Nanobody variants against a Mycolicibacterium anti-sigma factor antagonist

Target, the anti-sigma factor antagonist: MPRDLLTTRVRRLAGDITVLSVDGEIDLATAGILDAAVADATATASHAVVVDLTGVDFMGSAGLRILAQTHERLVPTTFVVVTDRAATRRPIEVTGLTELFSTFATLDAALAAVRRDPDDS

Starting nanobody: QVQLVESGGGLVRTGGSLRLSCAASGSTFPIKIFKWYRQAPGLQREWIATILKGGASFYASSVEGRFTGSRENEETVYLYLNNLEPEDTAVYYCEVRFSGSSESYWGQGTQVTVSS

The predicted pose of the binder on its target:
């Protein structure tokens, strides 16, 4: 039985930014839910994709794999992650995933960083 | 000038194994990220592996569990291809990114052919 301990929400924001908010636990039992949600959220091209993990209480290696795979599938699209809790921040830092994609402590900081530079030169 | 040389490709039977290598030369900068890609004739290039400076590695679903990347040193990385299938036939490319730069460098590729 798949667990119902993971929920996701997609928002399409001005500036062609997609935000996927994740709430709950990311483990082997819920990884399929996250994988499907990410695939759905990124099926339409965007200027930037933000994955907000601030509602995630636990993230195992399956979550790290999905984040890395999503980043790689989206290159060169900007992909960033919002993480603050130790449950998500520490695994991302320890594996070195911050070398692949930027992380931010808040959604507002992530959004500020991914806003398209409107230089029409 | 920086150059990347992939090697270790060849002809192997289904179920066989190969070790590919990617060696950088002509660079004085540390390599931060190694990536592996492959391209079969008539298909788009497919990302297959990323190996980070600290040793963490990530793989595409199509090869996870069969392929393993490892760093030999600051200039060389290996990709171990196990349990090869005919669908793995492709030219395999290495891409590197140096510390402090978004610029990527690519090799010429090494051919892997898996026969039934």

The site was largely helical, with the target's Leu64, Arg65, Ala68, Gln69 and Glu72 in one stretch and Val94 to Leu100, including the loop residue Gly96, in another. Every structure and effect here was predicted computationally, and none was measured. Numbering is sequential along each chain, without an antibody scheme. Mutations were always in the nanobody, and the residues they contacted are the target's. Each variant was built on and compared with the parent, the best design up to then.

The first variant had aspartate in place of Lys35, arginine in place of Thr50, tyrosine in place of Phe58 and threonine in place of Tyr59. Lys35 had formed a salt bridge with Glu72, and Thr50 had hydrogen-bonded to it while touching Leu100. Phe58 had rested on Leu64, Arg65, Ala68 and Leu97, and Tyr59's backbone had bonded to Gln69. The variant came out far behind in the prediction, with no reliable binding pose. Aspartate may have repelled Glu72, though no mutation could be blamed individually.

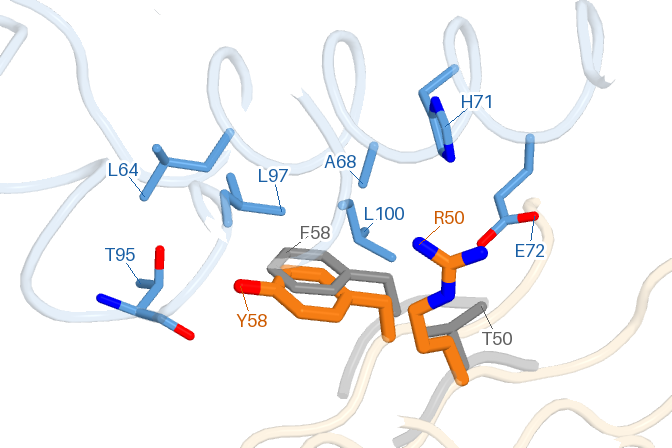
Tyrosine at 58 and arginine at 50 laid onto the parent's pose near the target's Leu64, Glu72 and Leu100, with old side chains gray, new ones orange and target residues blue. Throughout, dashed lines are the polar contacts of just the one model drawn; a bond that most other predictions lack is treated as absent in the text.

Next came proline in place of Ile33, alanine in place of Thr50, serine in place of Ala56 and isoleucine in place of Tyr59. Ile33 had touched Glu99 and Leu100, Ala56 had touched Thr95, and the others had bonded to Glu72 and Gln69. Predicted affinity was lower. Pro33 and Ser56 kept their contacts, but Ala50 and Ile59 only grazed the target, and the nanobody's Lys32 lost its salt bridge with Glu99. These losses together probably accounted for the drop.

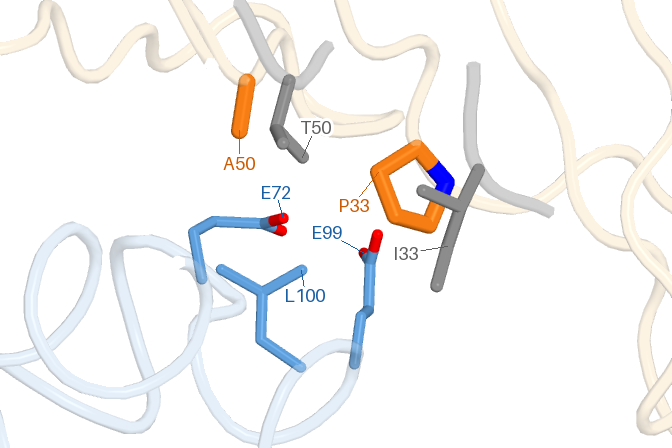
Proline at 33 and alanine at 50, with the target's Glu72, Glu99 and Leu100.

Another variant combined glycine in place of Lys35, valine in place of Leu52, leucine in place of Phe58 and aspartate in place of Tyr59. Leu52 had lain against Gly96 and Leu100, while the others had met the helix spanning Leu64 to Glu72. It ranked far lower, and its placement was uncertain. Removing a salt bridge while shrinking two nonpolar side chains likely left too little to hold it.

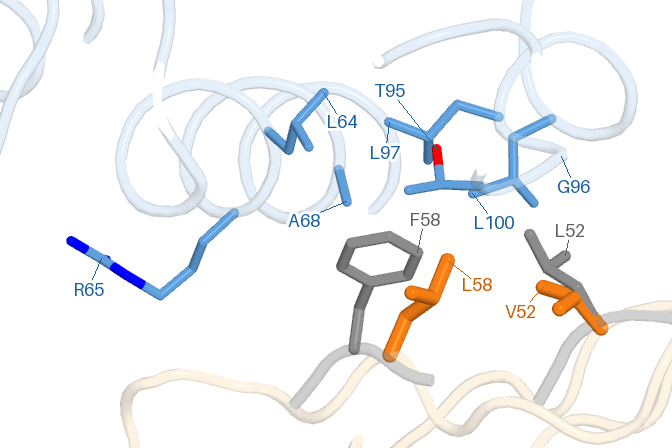
Leucine at 58 and valine at 52 laid onto the parent's pose, near the target's Leu64, Gly96 and Leu100.

Glycine in place of Leu52, the residue covering Gly96 and Leu100, was then tried alone. This was predicted to be strongly deleterious, and no dependable pose emerged. Because the target's Gly96 has no side chain, leucine could probably lie close against the loop there, and glycine would leave that space empty.

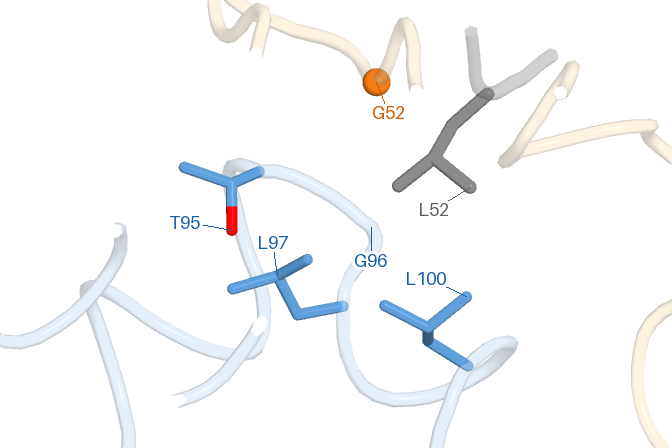
Glycine at 52, with the target's Thr95, Gly96, Leu97 and Leu100.

The following variant carried glutamine in place of Thr50, isoleucine in place of Leu52, proline in place of Phe58 and asparagine in place of Tyr59. The old residues had reached Glu72, Gly96, the Leu64 patch and Gln69, respectively. Predicted affinity was much lower, with no trustworthy pose. Proline may have distorted the strand as well as removing the aromatic ring, but its share was unknown.

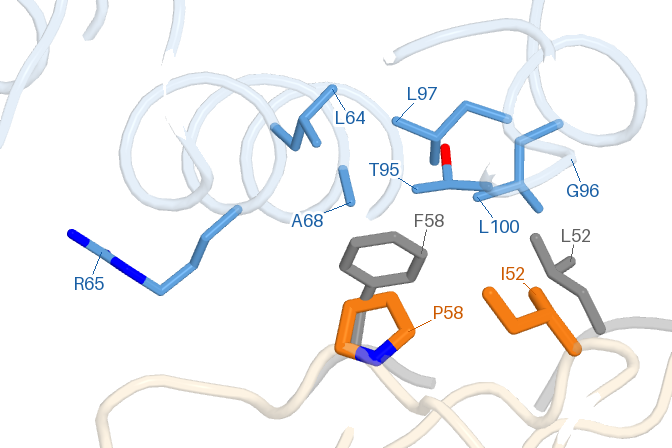
Proline at 58 and isoleucine at 52 laid onto the parent's pose, near the target's Leu64, Gly96 and Leu97.

Asparagine in place of Tyr59, whose backbone had bonded to Gln69, was also tested singly. It was predicted to be neutral. The bond persisted, as suits a contact made by the main chain, so asparagine alone did not explain the preceding result.

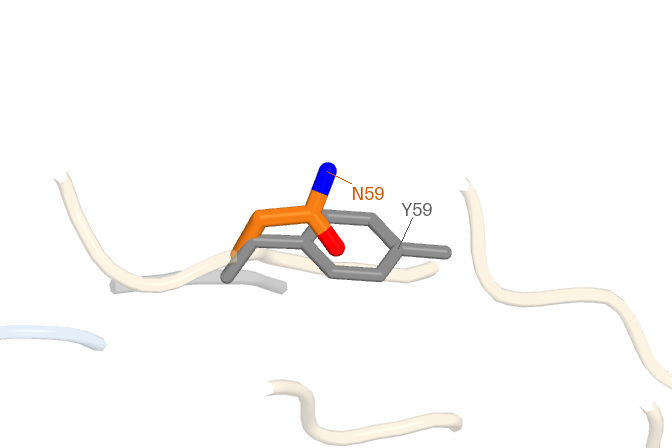
Asparagine at 59, with no target residue close enough to be drawn.

Then came threonine in place of Gly54, a CDR2 residue without steady target contact. The variant came out ahead in the prediction and became the parent. Thr54 lay against the target's Thr95 and hydrogen-bonded to its backbone. A small hydroxyl-bearing side chain apparently suited this spot by adding both surface contact and a polar partner.

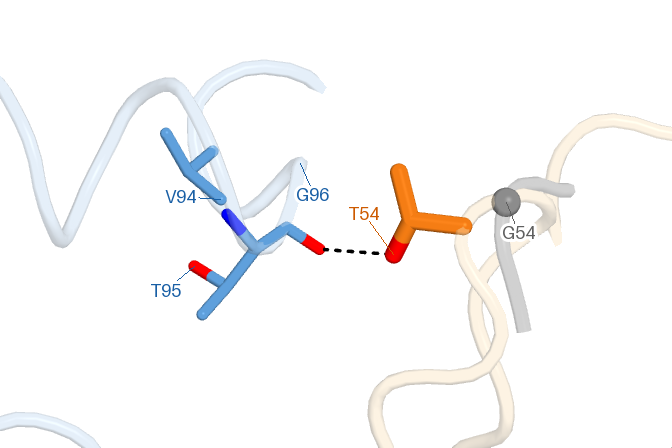
Threonine at 54, with the target's Val94, Thr95 and Gly96.

This parent received serine in place of Thr50, isoleucine in place of Leu52, isoleucine in place of Thr54 and tyrosine in place of Phe58. The old residues had met, in order, Glu72 and Leu100; Gly96, Leu97 and Leu100; Thr95; and the Leu64 patch. The variant ranked much lower. Ser50 kept Glu72 but lost Leu100, Ile52 traded Leu97 for Glu99, and Ile54 left the target. New hydrogen bonds, from Tyr58 to Thr95 and from the nanobody's Lys53 to Val94's backbone, seemingly could not make up for this.

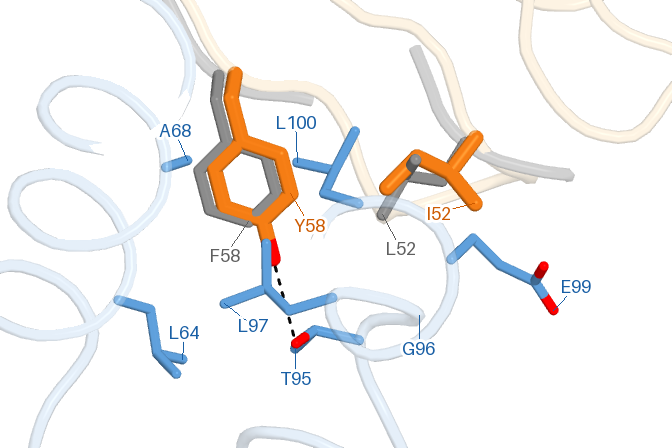
Tyrosine at 58 and isoleucine at 52, with the target's Leu64, Thr95, Leu97 and Glu99.

Valine in place of Ile33 shortened a side chain that had been touching Glu99. The ranking was essentially unchanged, and the parent stayed. Val33 touched Leu100 instead, suggesting that either branched residue could serve here.

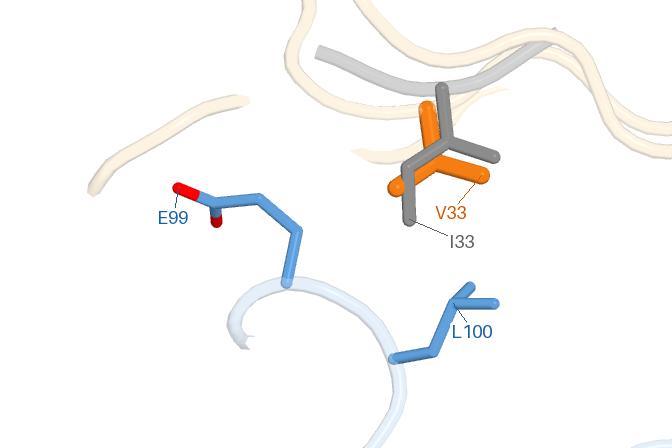
Valine at 33, with the target's Glu99 and Leu100.

Alanine in place of Ser57, which had no steady contact, was paired with methionine in place of Tyr59, the backbone partner of Gln69. Predicted affinity was higher, and both were carried forward. Ala57 stayed clear of the target and Met59 kept the backbone bond, while the nanobody's Ile33 regained Leu100 and its Leu52 lost it. The contacts did not explain the gain.

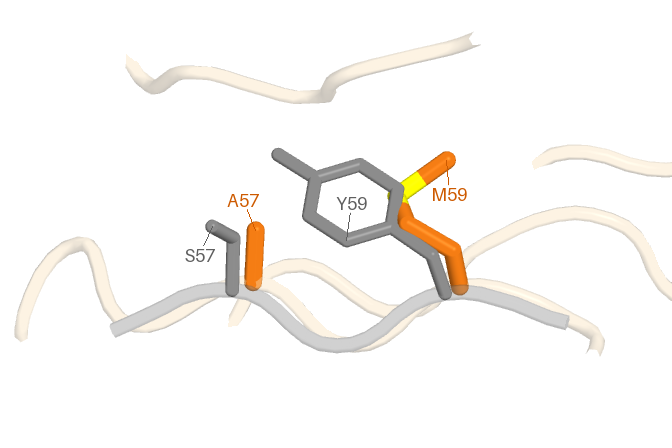
Methionine at 59 and alanine at 57, with no target residue close enough to be drawn.

The next variant had glycine in place of Leu52, isoleucine in place of Thr54, serine in place of Ala56 and isoleucine in place of Phe58. These positions had covered Thr95, Gly96, Leu97 and the Leu64 patch. It fell far behind in the prediction and could not be placed reliably. Given its earlier effect alone, Gly52 may have been enough.

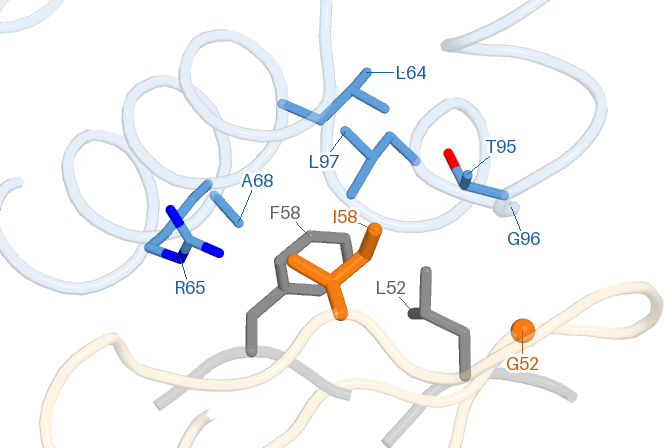
Isoleucine at 58 and glycine at 52, with the target's Leu64, Gly96 and Leu97.

Arginine in place of both Ile33 and Thr50 was combined with leucine in place of both Lys53 and Phe58. Ile33 and Thr50 had shared Leu100, Lys53 had formed a salt bridge with Glu99, and Phe58 had covered the Leu64 patch. The set was predicted to be highly deleterious, leaving the pose unresolved. Despite the nearby glutamates, bulky charged residues may have fitted poorly around Leu100, and the loss of the lysine and the ring could also have mattered.

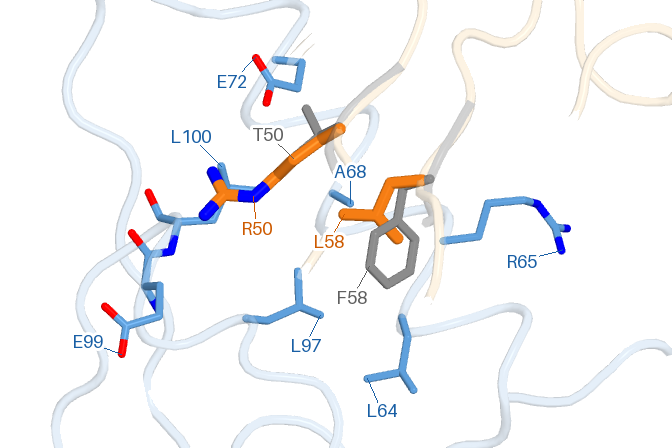
Leucine at 58 and arginine at 50 laid onto the parent's pose, near the target's Leu64, Glu72 and Leu100.

Valine in place of Leu52 and isoleucine in place of Thr54 altered the residues facing Gly96 and Leu97, and Thr95, respectively. The pair ranked far lower. Val52 exchanged Leu97 for Glu99, and Ile54 made no steady contact, although the nanobody's Phe58 now reached Thr95. Leucine's reach and threonine's hydroxyl may both have counted, since nonpolar character alone was not enough.

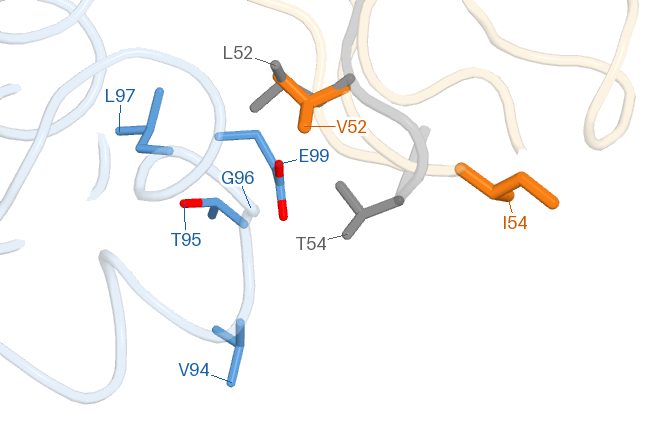
Valine at 52 and isoleucine at 54, with the target's Thr95, Gly96, Leu97 and Glu99.

A further variant had arginine in place of Lys35, glutamine in place of Leu52, leucine in place of Ala56 and aspartate in place of Phe58. The originals had contacted Glu72, Gly96, Thr95 and the Leu64 patch, in that order. Predicted affinity was lower, and the nanobody adopted a different pose. Arg35 paired with the target's Glu25 and Asp57 but sat near the like-charged Arg3. Gln52 met the target's own Phe58, while Leu56 and Asp58 lay around Ala86. Polar residues at 52 and 58 probably no longer suited the original nonpolar surface.

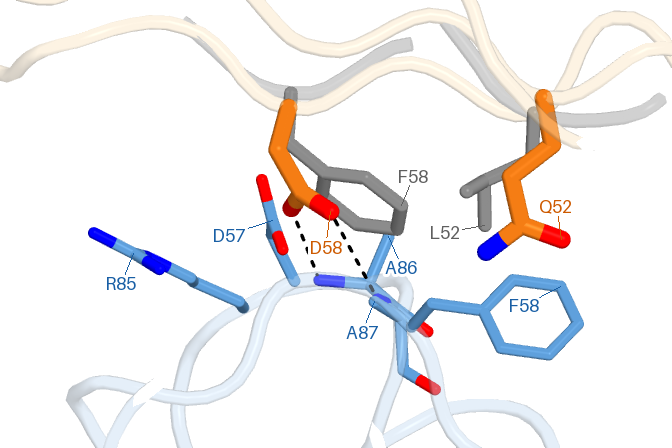
Aspartate at 58 and glutamine at 52, with the parent laid onto the new pose near the target's Phe58, Arg85 and Ala86.

Arginine in place of Lys32 and valine in place of Thr50 came with asparagine in place of Ser102 and valine in place of Glu103. Lys32 had merely touched Glu99 in this parent, Thr50 had met Glu72 and Leu100, and the CDR3 pair had no steady contact. The set was predicted to be beneficial and became the parent. Arg32 formed a salt bridge with Glu99 and bonded to its backbone, Val50 kept Leu100 without the Glu72 bond, and the CDR3 pair stayed clear. Arginine's reach was a plausible contributor, though no mutation was isolated.

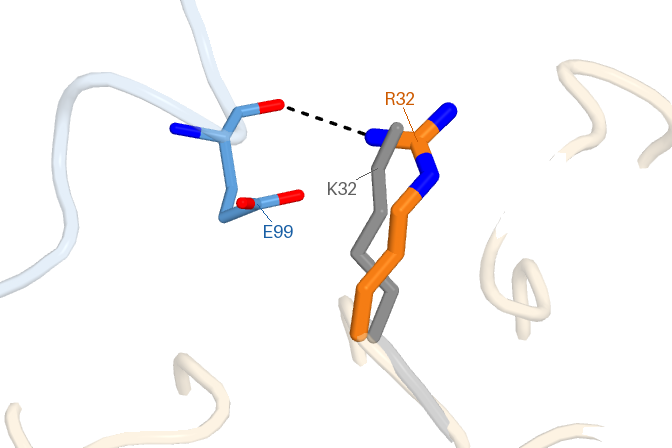
Arginine at 32, with the target's Glu99.

Then came valine in place of Leu52, glutamine in place of Lys53, leucine in place of Thr54 and isoleucine in place of Phe58. These positions had engaged Gly96 and Leu97, Glu99, Thr95 and the Leu64 patch, respectively. The variant came out far behind in the prediction. Val52 lost Leu97, Gln53 gave up the salt bridge, Leu54 lost Thr95 and Ile58 lost Ala68. The nanobody's Ala56 and Met59 also let go, and new framework contacts with Ala68, Gln69 and Glu72 apparently did not compensate.

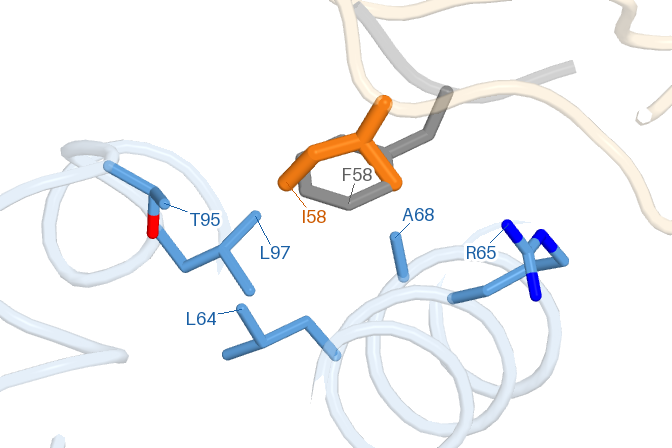
Isoleucine at 58, with the target's Leu64, Arg65, Ala68 and Leu97.

The best design carried Arg32, Val50, Thr54, Ala57, Met59, Asn102 and Val103, and ranked far higher than the start, with a confidently predicted interface. Its sequence: QVQLVESGGGLVRTGGSLRLSCAASGSTFPIRIFKWYRQAPGLQREWIAVILKTGAAFMASSVEGRFTGSRENEETVYLYLNNLEPEDTAVYYCEVRFSGSNVSYWGQGTQVTVSS

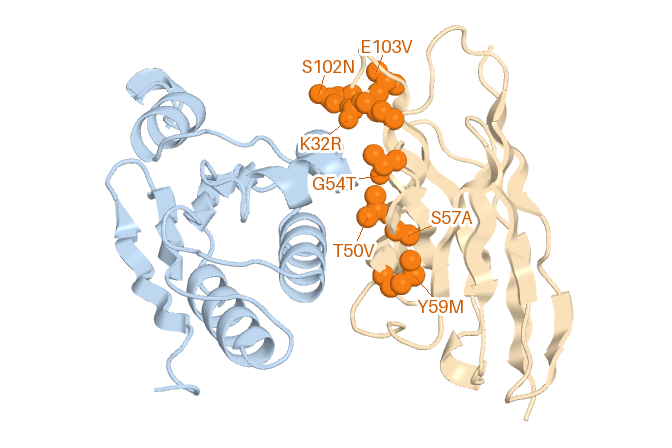
The final complex, with the target pale blue, the nanobody pale orange and side chains differing from the start as orange spheres.

The predictions favored a nonpolar CDR2 core, with leucine at 52 over the target's Gly96 and Leu97, phenylalanine at 58 on the Leu64 patch, and threonine at 54 bonding to Thr95's backbone. Single mutations supported 52 and 54, whereas 58 changed only in combinations. Around this core they favored complementary charges: the nanobody's Arg32 and Lys53 against Glu99, its Lys35 against Glu72, and its Glu64 against Arg65. Position 50 accepted valine or threonine beside Leu100, 33 accepted isoleucine or valine, and 59 tolerated varied side chains while its backbone held Gln69. The predictions argued against glycine at 52 and, on evidence from combinations only, against its other tested replacements, isoleucine or leucine at 54, long polar residues at 50, and giving up Lys35, Lys53 or Phe58.